Student: Which surface of the target does this antibody Fv cover? The target is a DUF3906 family protein.
Target sequence: MKFYKVTSEGIWTTIKVIAANSEYEAIGYFVMENQKEGNELEEISVQTMEPNEKIEWECIGFPVYKTVEEIYKKKESKSIPCIVVGLLEN
Starting design: VH: QVQLVQSGAEVKKPGASVKVSCKASGYSSTNFNMHWVRQAPGQGLEWMGYINMKTGKAKYNEKFKGKATMTSDTSASTAYMELSSLRSDDTAVYYCARAPKGVRGLLYWGQGTTVTVSS VL: DIVMTQSPSTLSASVGDRVTITCKASQSIYKPLAWYQQKPGKAPKLLISDASTLHSGVPSRFSGSGSGTEFTLTISSLQPDDFATYFCQQTLSEPLTFGQGTKLEIK

The predicted pose of the binder on its target:
């Protein structure tokens, strides 16, 4: 299992960090979950993330950073694939 | 916190061009879309398109292709919109706007730039 | 393009009234619909996104509902500060079209 940063770059840039067993599983899960939400997807890309890689964890005033594995360890369900965190960059 | 400040009002003759600027300040990343919205006098809002501030990639409402050109200066956190071959019906207030993370709606707006085209 | 049609175009109401403004989409958009308030000489102010999400600093008398093609903005007890023009906008797909606006006037 690895962490994958899957990005749809369009009018609403959507980023999800997905725990999955392959890039294809991560991308497939990304597309399926966004389709359930009625989201339009455009230019999709994927990159593997290291467990210690930090993500901007937005908070009031100042950005806060957390590692991908910190966020994953706190999840109640650890089914694979799963969304570790969803980020919208607008 | 996040603030969008636009360049001042412009008065132009038909056939001229104008370049409106929009500078972003506050705690924000450069990977966001800056939208442009126009409002002719006494009229509603029209979405013109957006530019991604990091990549410089722009997407236009088909209505404004050939009229508007959007560019950005990522290091200055500034977006630009140039309107070419101005006509009197280009008279409007032009807004820049952006959404915060996680919001599909334009929360932050510039103060607007009035462009007046008269002969 | 997804056409957004607001009704009514103009609405007269009194302080304390319950007001409902309707926005219809020409095709299904599910949830990404925003509502804005605009006063003369000012930029629009975002009230609601994704049909029903009220933004920080927006009074709780404002609410949004709907999905698919029909959406409403409701003001439960109209205040003097609420007399303005209201716009919906579909935020699903390009171009991000606005409704034509609803002017809310004092009766």
């Amino acid at each position: 299992m690895k962490f994958y940063k899957v990005t749809s770059e369009g009018i609403w840039t959507t980023i999800k960090v997905i725990a999955a067993n392959s890039e294809y599983e991560a991308i497939g899960y990304f597309v399926m979950e966004n389709q359930k939400e009625g989201n339009e997807l455009e230019e999709i890309s994927v990159q593997t993330m290291e467990p210690n890689e930090k993500i901007e964890w937005e908070c009031i005033g100042f950005p806060v950073y957390k590692t991908v594995e910190e966020i994953y360890k706190k999840k109640e369900s650890k089914s694979i694939p799963c969304i570790v965190v969803g980020l919208l960059e607008n | 916190q996040v603030q969008l400040v636009q360049s001042g009002a412009e008065v132009k003759k038909p056939g001229a061009s104008v370049k409106v600027s929009c500078k972003a300040s506050g705690y924000s990343s450069t990977n966001f879309n800056m939208h442009w919205v126009r409002q002719a006098p006494g009229q509603g809002l029209e979405w013109m398109g957006y530019i991604n501030m990091k990549t410089g990639k722009a997407k236009y409402n088909e209505k404004f292709k050939g009229k508007a050109t959007m560019t950005s200066d990522t290091s200055a956190s500034t977006a630009y919109m140039e309107l070419s071959s101005l006509r009197s019906d280009d008279t409007a207030v032009y807004y820049c706007a952006r959404a915060p993370k996680g919001v599909r709606g334009l929360l932050y707006w510039g103060q607007g730039t009035t462009v007046t085209v008269s002969s | 393009d997804i056409v957004m049609t607001q009704s009514p175009s103009t609405l007269s109401a009194s302080v304390g009234d319950r007001v409902t403004i309707t926005c219809k989409a020409s095709q299904s958009i599910y949830k990404p619909l925003a509502w804005y308030q605009q006063k003369p000489g000012k930029a629009p102010k975002l009230l609601i996104s994704d049909a029903s999400t009220l933004h920080s600093g927006v009074p709780s008398r404002f609410s949004g509902s709907g999905s698919g093609t029909e959406f409403t903005l409701t003001i439960s007890s109209l205040q003097p500060d609420d007399f303005a023009t209201y716009f919906c906008q579909q935020t699903l797909s390009e171009p991000l079209t606005f409704g034509q606006g609803t002017k809310l006037e004092i009766k």

Tutor: It covers a hydrophobic loop carrying Ile11 and Trp12, the neighbouring strands, a stretch around Glu37, and the chain's end at Glu89 and Asn90. All structures and outcomes here are computed, not measured, with each effect judged by comparing predicted interfaces. Binder residues carry HC or LC, for heavy or light chain, and are numbered sequentially along each; unprefixed residues are the target's. Each trial is made from the best design so far, the incumbent, and compared with it.

Student: What does HC K57H/V103T do?

Tutor: The model finds it about as likely to bind, so the start stays. HC Lys57 in CDR-H2 loses its salt bridge to Glu43, apparently at little cost. In CDR-H3, HC Thr103 keeps the hydrogen bond to Asn90, which uses the binder's backbone.

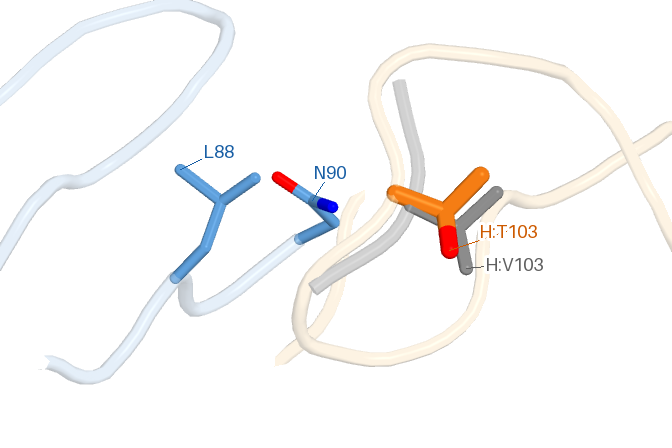
HC V103T near Leu88 and Asn90, with the old side chain gray, the new one orange and target residues blue. Here and below, any dashes link polar atoms that lie close in one sampled model; the discussion ignores those that don't recur across predictions.

Student: And HC A99G/V103A?

Tutor: The predicted chance of binding hardly moves, and neither change is kept. HC Ala99 in CDR-H3 rests against Trp12 and Asn90, whereas glycine only grazes Asn90. HC Ala103 preserves the backbone bond to Asn90.

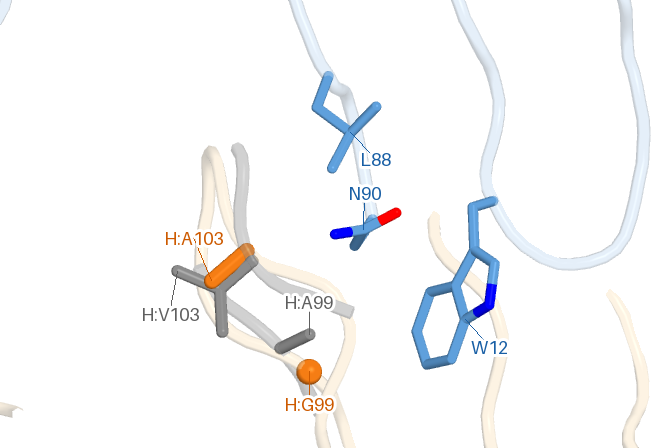
HC A99G/V103A with Trp12, Leu88 and Asn90.

Student: What about HC N31Q with LC L96V?

Tutor: By the model, binding is about equally likely, so the incumbent stands. In CDR-H1, HC Gln31 trades a hydrogen bond to Glu89 for glancing contacts. In CDR-L3, the shorter LC Val96 still reaches Ile11 but no longer Trp12.

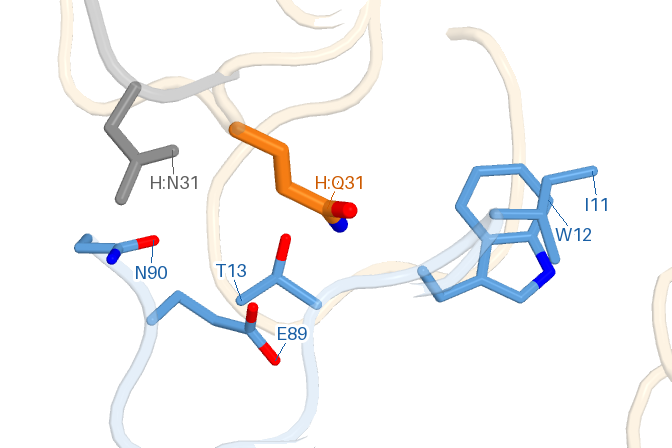
HC N31Q near Ile11, Trp12, Glu89 and Asn90, with the old binder laid onto the new pose.

Student: How does LC P32Y/E94L fare?

Tutor: It is more likely to bind, by the model, and becomes the incumbent. LC Pro32 in CDR-L1 has no steady contact, while tyrosine lies against Glu37 and Asn39 and hydrogen-bonds to the Glu37 backbone. In CDR-L3, LC Leu94 keeps the contact with Ile11 and removes a negative charge near Glu42. Added packing and reduced repulsion could both help, but this trial cannot separate them.

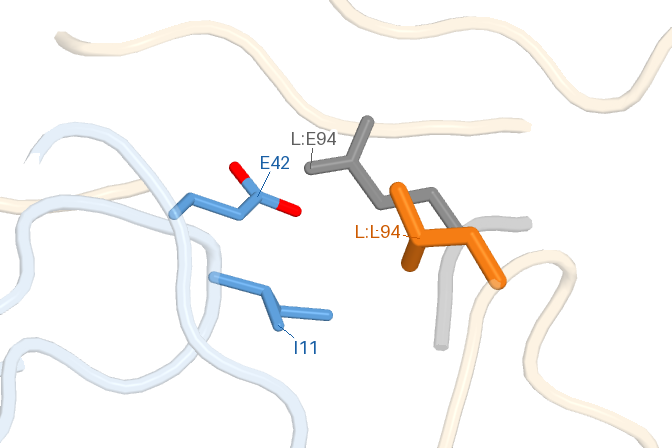
LC E94L beside Ile11 and Glu42.

Student: What happens with HC H35V/R104Y?

Tutor: Binding becomes less likely in the model, and the pair is dropped. HC Val35 in CDR-H1 loses most of histidine's contact with Ile11, while HC Tyr104 in CDR-H3 meets Trp12 and Leu88 as arginine does. HC Asn33, HC Ala99 and HC Val103 also lose contacts with Asn90. Either change could be responsible.

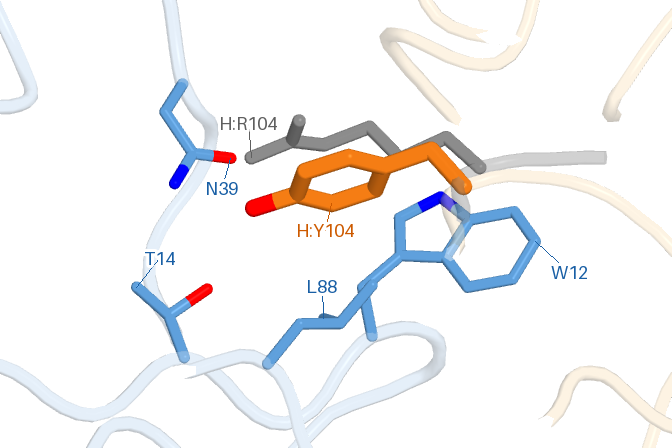
HC R104Y among Trp12, Thr14, Asn39 and Leu88.

Student: And HC F32L/Y50V?

Tutor: The model rates it about as likely to bind, so nothing is carried forward. HC position 32 only brushes Asn90 either way. HC Tyr50 in CDR-H2 presses against Ile11 and hydrogen-bonds to its backbone. Valine gives up nearly all of that, which suggests those contacts are dispensable.

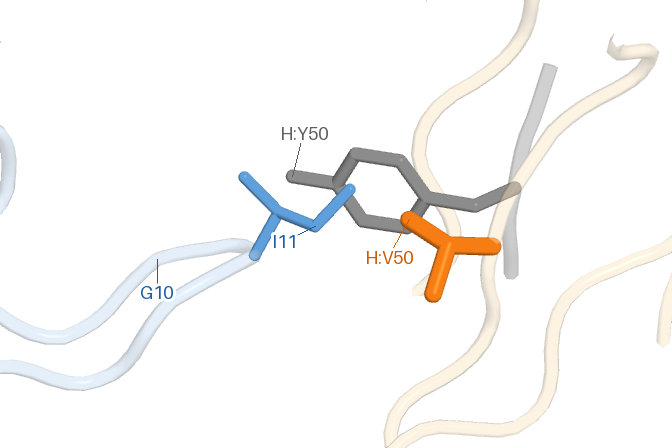
HC Y50V beside Gly10 and Ile11.

Student: What does HC Y50R do at that position?

Tutor: This variant is less likely to bind, by the model, and is set aside. It has no reliable pose from which to read contacts. Since valine is tolerated, the trouble is probably a long, charged side chain beside hydrophobic Ile11, more than the loss of tyrosine.

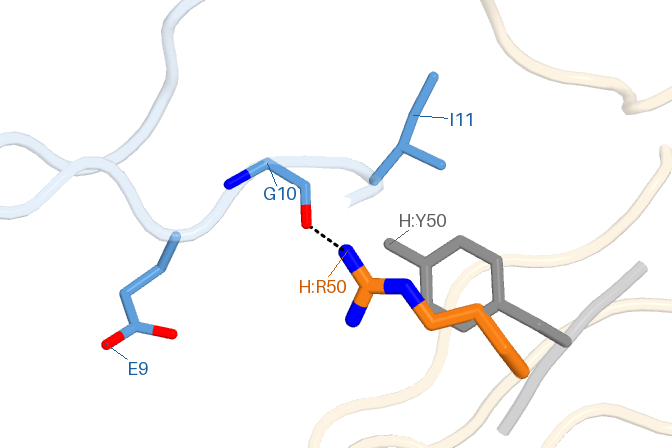
HC Y50R with Glu9, Gly10 and Ile11.

Student: How about HC K57H/K59H?

Tutor: The modelled likelihood of binding is much the same, and the incumbent stays. HC Lys57 again gives up its bridge to Glu43, and HC Lys59 its faint contact with Glu42. Neither histidine holds on to the target, so this edge of CDR-H2 seems to contribute little.

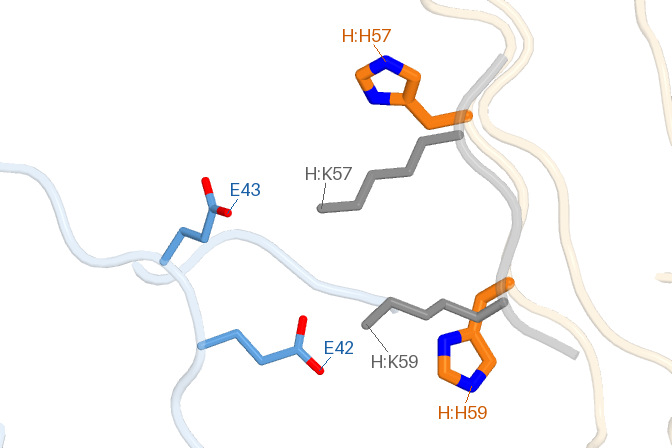
HC K57H/K59H near Glu42 and Glu43.

Student: What comes of HC G102L/R104L?

Tutor: The model makes it far less likely to bind, so it is discarded. In the incumbent, HC Gly102 bonds backbone to backbone with Leu88, and HC Arg104 lies against Trp12 and Leu88. The variant cannot be placed with confidence. Leucine may crowd a close backbone approach that glycine allows, though neither change is isolated.

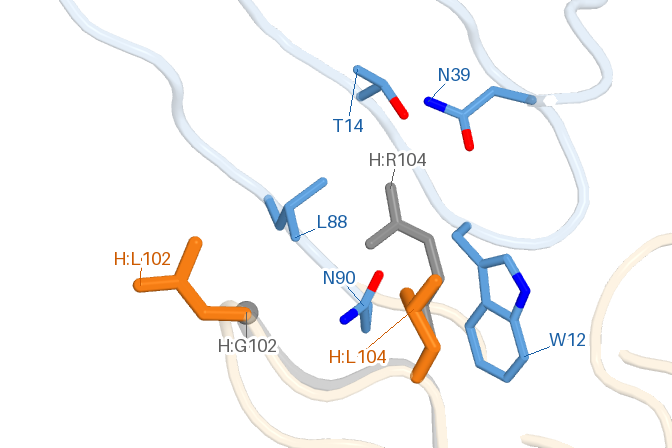
HC G102L/R104L with Trp12, Asn39, Leu88 and Asn90.

Student: And LC Y30S?

Tutor: It is predicted to be less likely to bind, so tyrosine stays. The ring of LC Tyr30 in CDR-L1 covers Glu37 and Gly38, whereas serine scarcely reaches Glu37. The backbone bond between HC Asn33 and Asn90 also disappears. A broad ring probably suits the backbone that glycine leaves exposed.

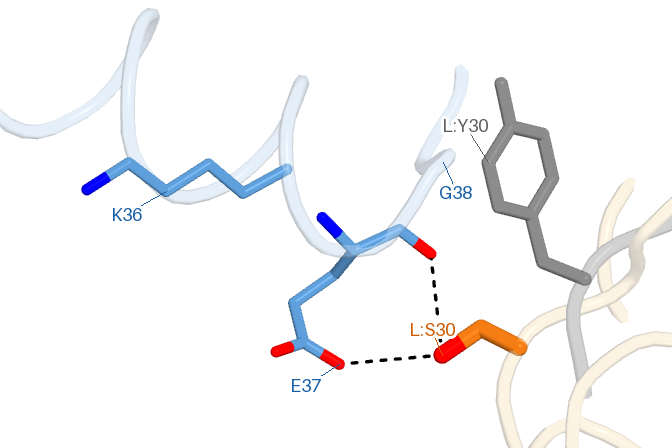
LC Y30S beside Lys36, Glu37 and Gly38.

Student: What about HC V103G?

Tutor: By the model, it is far more likely to bind, and it becomes the incumbent. The pose shifts, and HC Gly103 bonds to the backbone of Thr13 in place of valine's bond to Asn90. HC Lys101 gains a salt bridge to Glu9, HC His35 moves from Ile11 to Trp12, and Asn90 leaves HC Asn33 and HC Ala99 for HC Val2. The threonine and alanine variants show no such gain, so glycine's backbone freedom probably lets CDR-H3 settle differently.

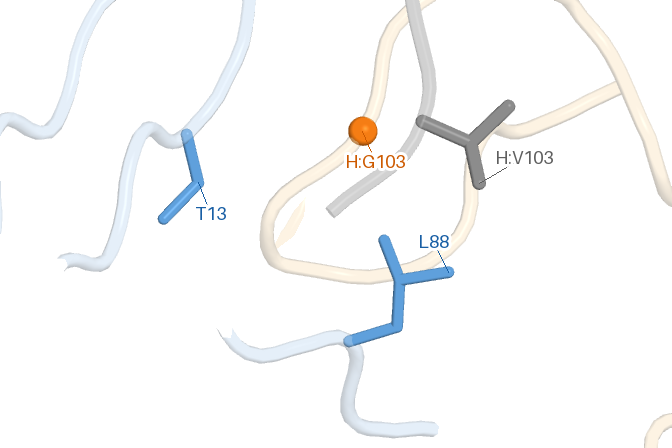
HC V103G with Thr13 and Leu88, the old binder laid onto the new pose.

Student: How does HC K101Y/L106Y fare?

Tutor: Binding is less likely, according to the model, and neither CDR-H3 change is kept. HC Lys101 pairs with Glu9 and hydrogen-bonds to Thr13 and the Glu89 backbone. Tyrosine loses those bonds and lies against Thr13, Ile15 and Glu58 instead. HC position 106 meets Trp12 either way, while HC Val2 and HC Tyr108 let go of Asn90. The lost charge is a plausible cause, but is not isolated.

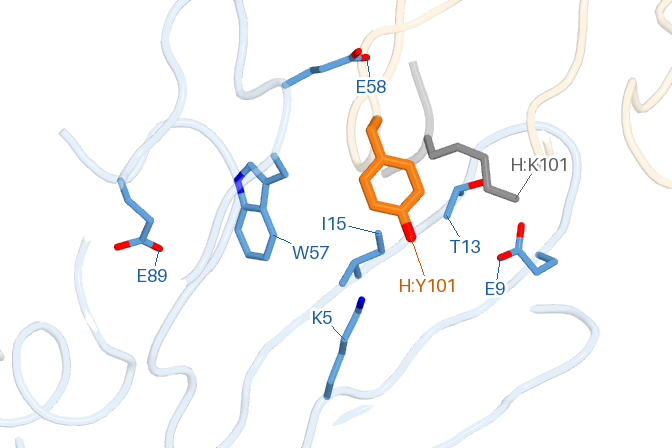
HC K101Y among Glu9, Thr13, Ile15, Glu58 and Glu89.

Student: And HC Y50F/K101R?

Tutor: The model finds it more likely to bind, making it the incumbent. HC Phe50 keeps the contact with Ile11, where tyrosine makes no hydrogen bond in this pose. HC Arg101 loses lysine's hydrogen bond to Thr13 but forms salt bridges with both Glu9 and Glu89. Its broad guanidinium group may explain the gain, though phenylalanine could contribute.

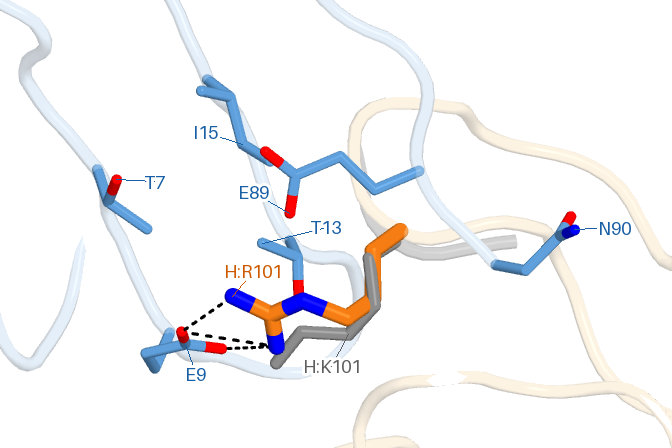
HC K101R with Glu9, Thr13 and Glu89.

Student: What does LC Y32T do?

Tutor: It leaves the design far less likely to bind, by the model, and is dropped. Threonine only skims Glu37, losing tyrosine's hydrogen bond and its packing against Glu37 and Asn39. Heavy-chain contacts with Glu89 and Asn90 go too, and new ones at Glu9 and Gly38 do not appear to compensate. This single change suggests that LC Tyr32 steadies the wider interface.

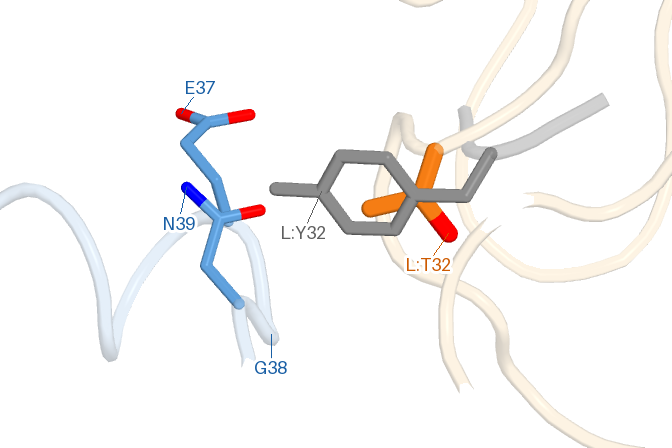
LC Y32T beside Glu37, Gly38 and Asn39.

Student: What happens with HC S29Y/R101K?

Tutor: The predicted chance of binding falls sharply, so the incumbent holds. HC Ser29 in CDR-H1 bonds backbone to backbone with Asn90, while tyrosine finds no stable contact. The pose shifts, and HC Lys101 lies against Leu88, Glu89 and Asn90 without either salt bridge. Lysine does reach Glu9 in an earlier incumbent, so the bulky tyrosine may share the blame.

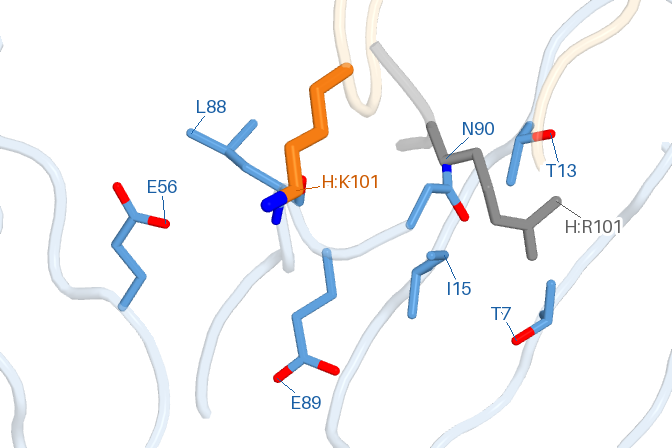
HC R101K near Thr13, Leu88, Glu89 and Asn90.

Student: And HC R104K?

Tutor: It is about as likely to bind in the model, and arginine stays. Lysine likewise rests on Trp12 and hydrogen-bonds to Asn39, so either long side chain with a charged tip seems to serve.

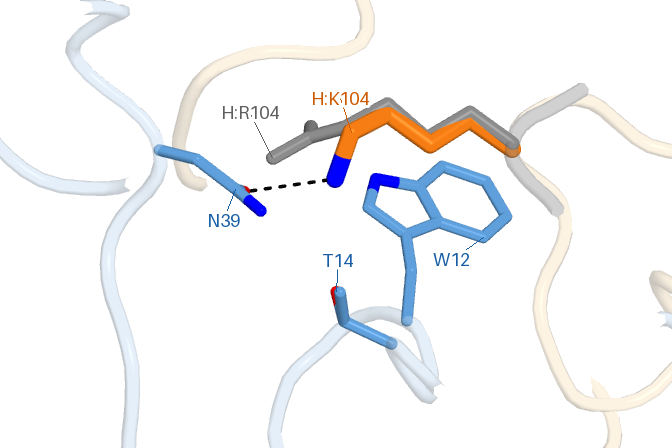
HC R104K with Trp12, Thr14 and Asn39.

Student: Which design is best overall?

Tutor: The one carrying HC Y50F/K101R/V103G and LC P32Y/E94L. By the model, it is far more likely to bind than the start, and its interface is confidently predicted.
Final design: VH: QVQLVQSGAEVKKPGASVKVSCKASGYSSTNFNMHWVRQAPGQGLEWMGFINMKTGKAKYNEKFKGKATMTSDTSASTAYMELSSLRSDDTAVYYCARAPRGGRGLLYWGQGTTVTVSS VL: DIVMTQSPSTLSASVGDRVTITCKASQSIYKYLAWYQQKPGKAPKLLISDASTLHSGVPSRFSGSGSGTEFTLTISSLQPDDFATYFCQQTLSLPLTFGQGTKLEIK

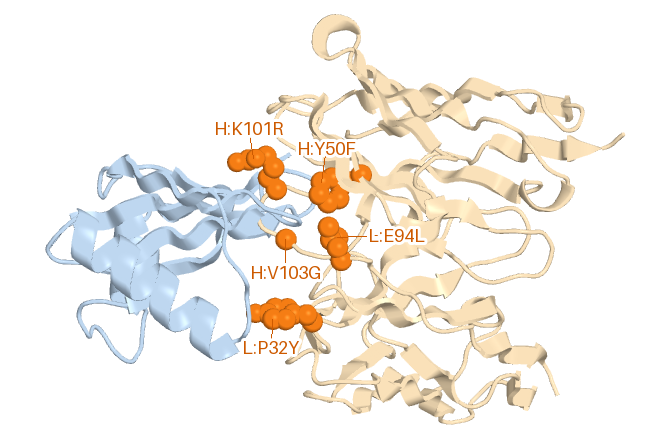
The final complex, with the target pale blue, the binder pale orange and side chains that differ from the start as orange spheres.

Student: So what does this target want from a binder?

Tutor: The predictions favor glycine at HC 103, apparently letting CDR-H3 lie against the Thr13 backbone, and a positive side chain at HC 101, where arginine reaches both Glu9 and Glu89. They favor tyrosines at LC 30 and LC 32 to cover Glu37 through Asn39. Around Ile11 and Trp12, the favored design has hydrophobic HC Phe50 and LC Leu94, with arginine or lysine at HC 104, while small HC Ser29 meets Asn90.

The salt bridge to Glu43 looks optional. The predictions argue against shrinking either CDR-L1 tyrosine or putting arginine at HC 50. Less certainly, since the changes come in pairs, they also disfavor bulky residues at HC 29 and HC 102 and losing the charge at HC 101 or HC 104.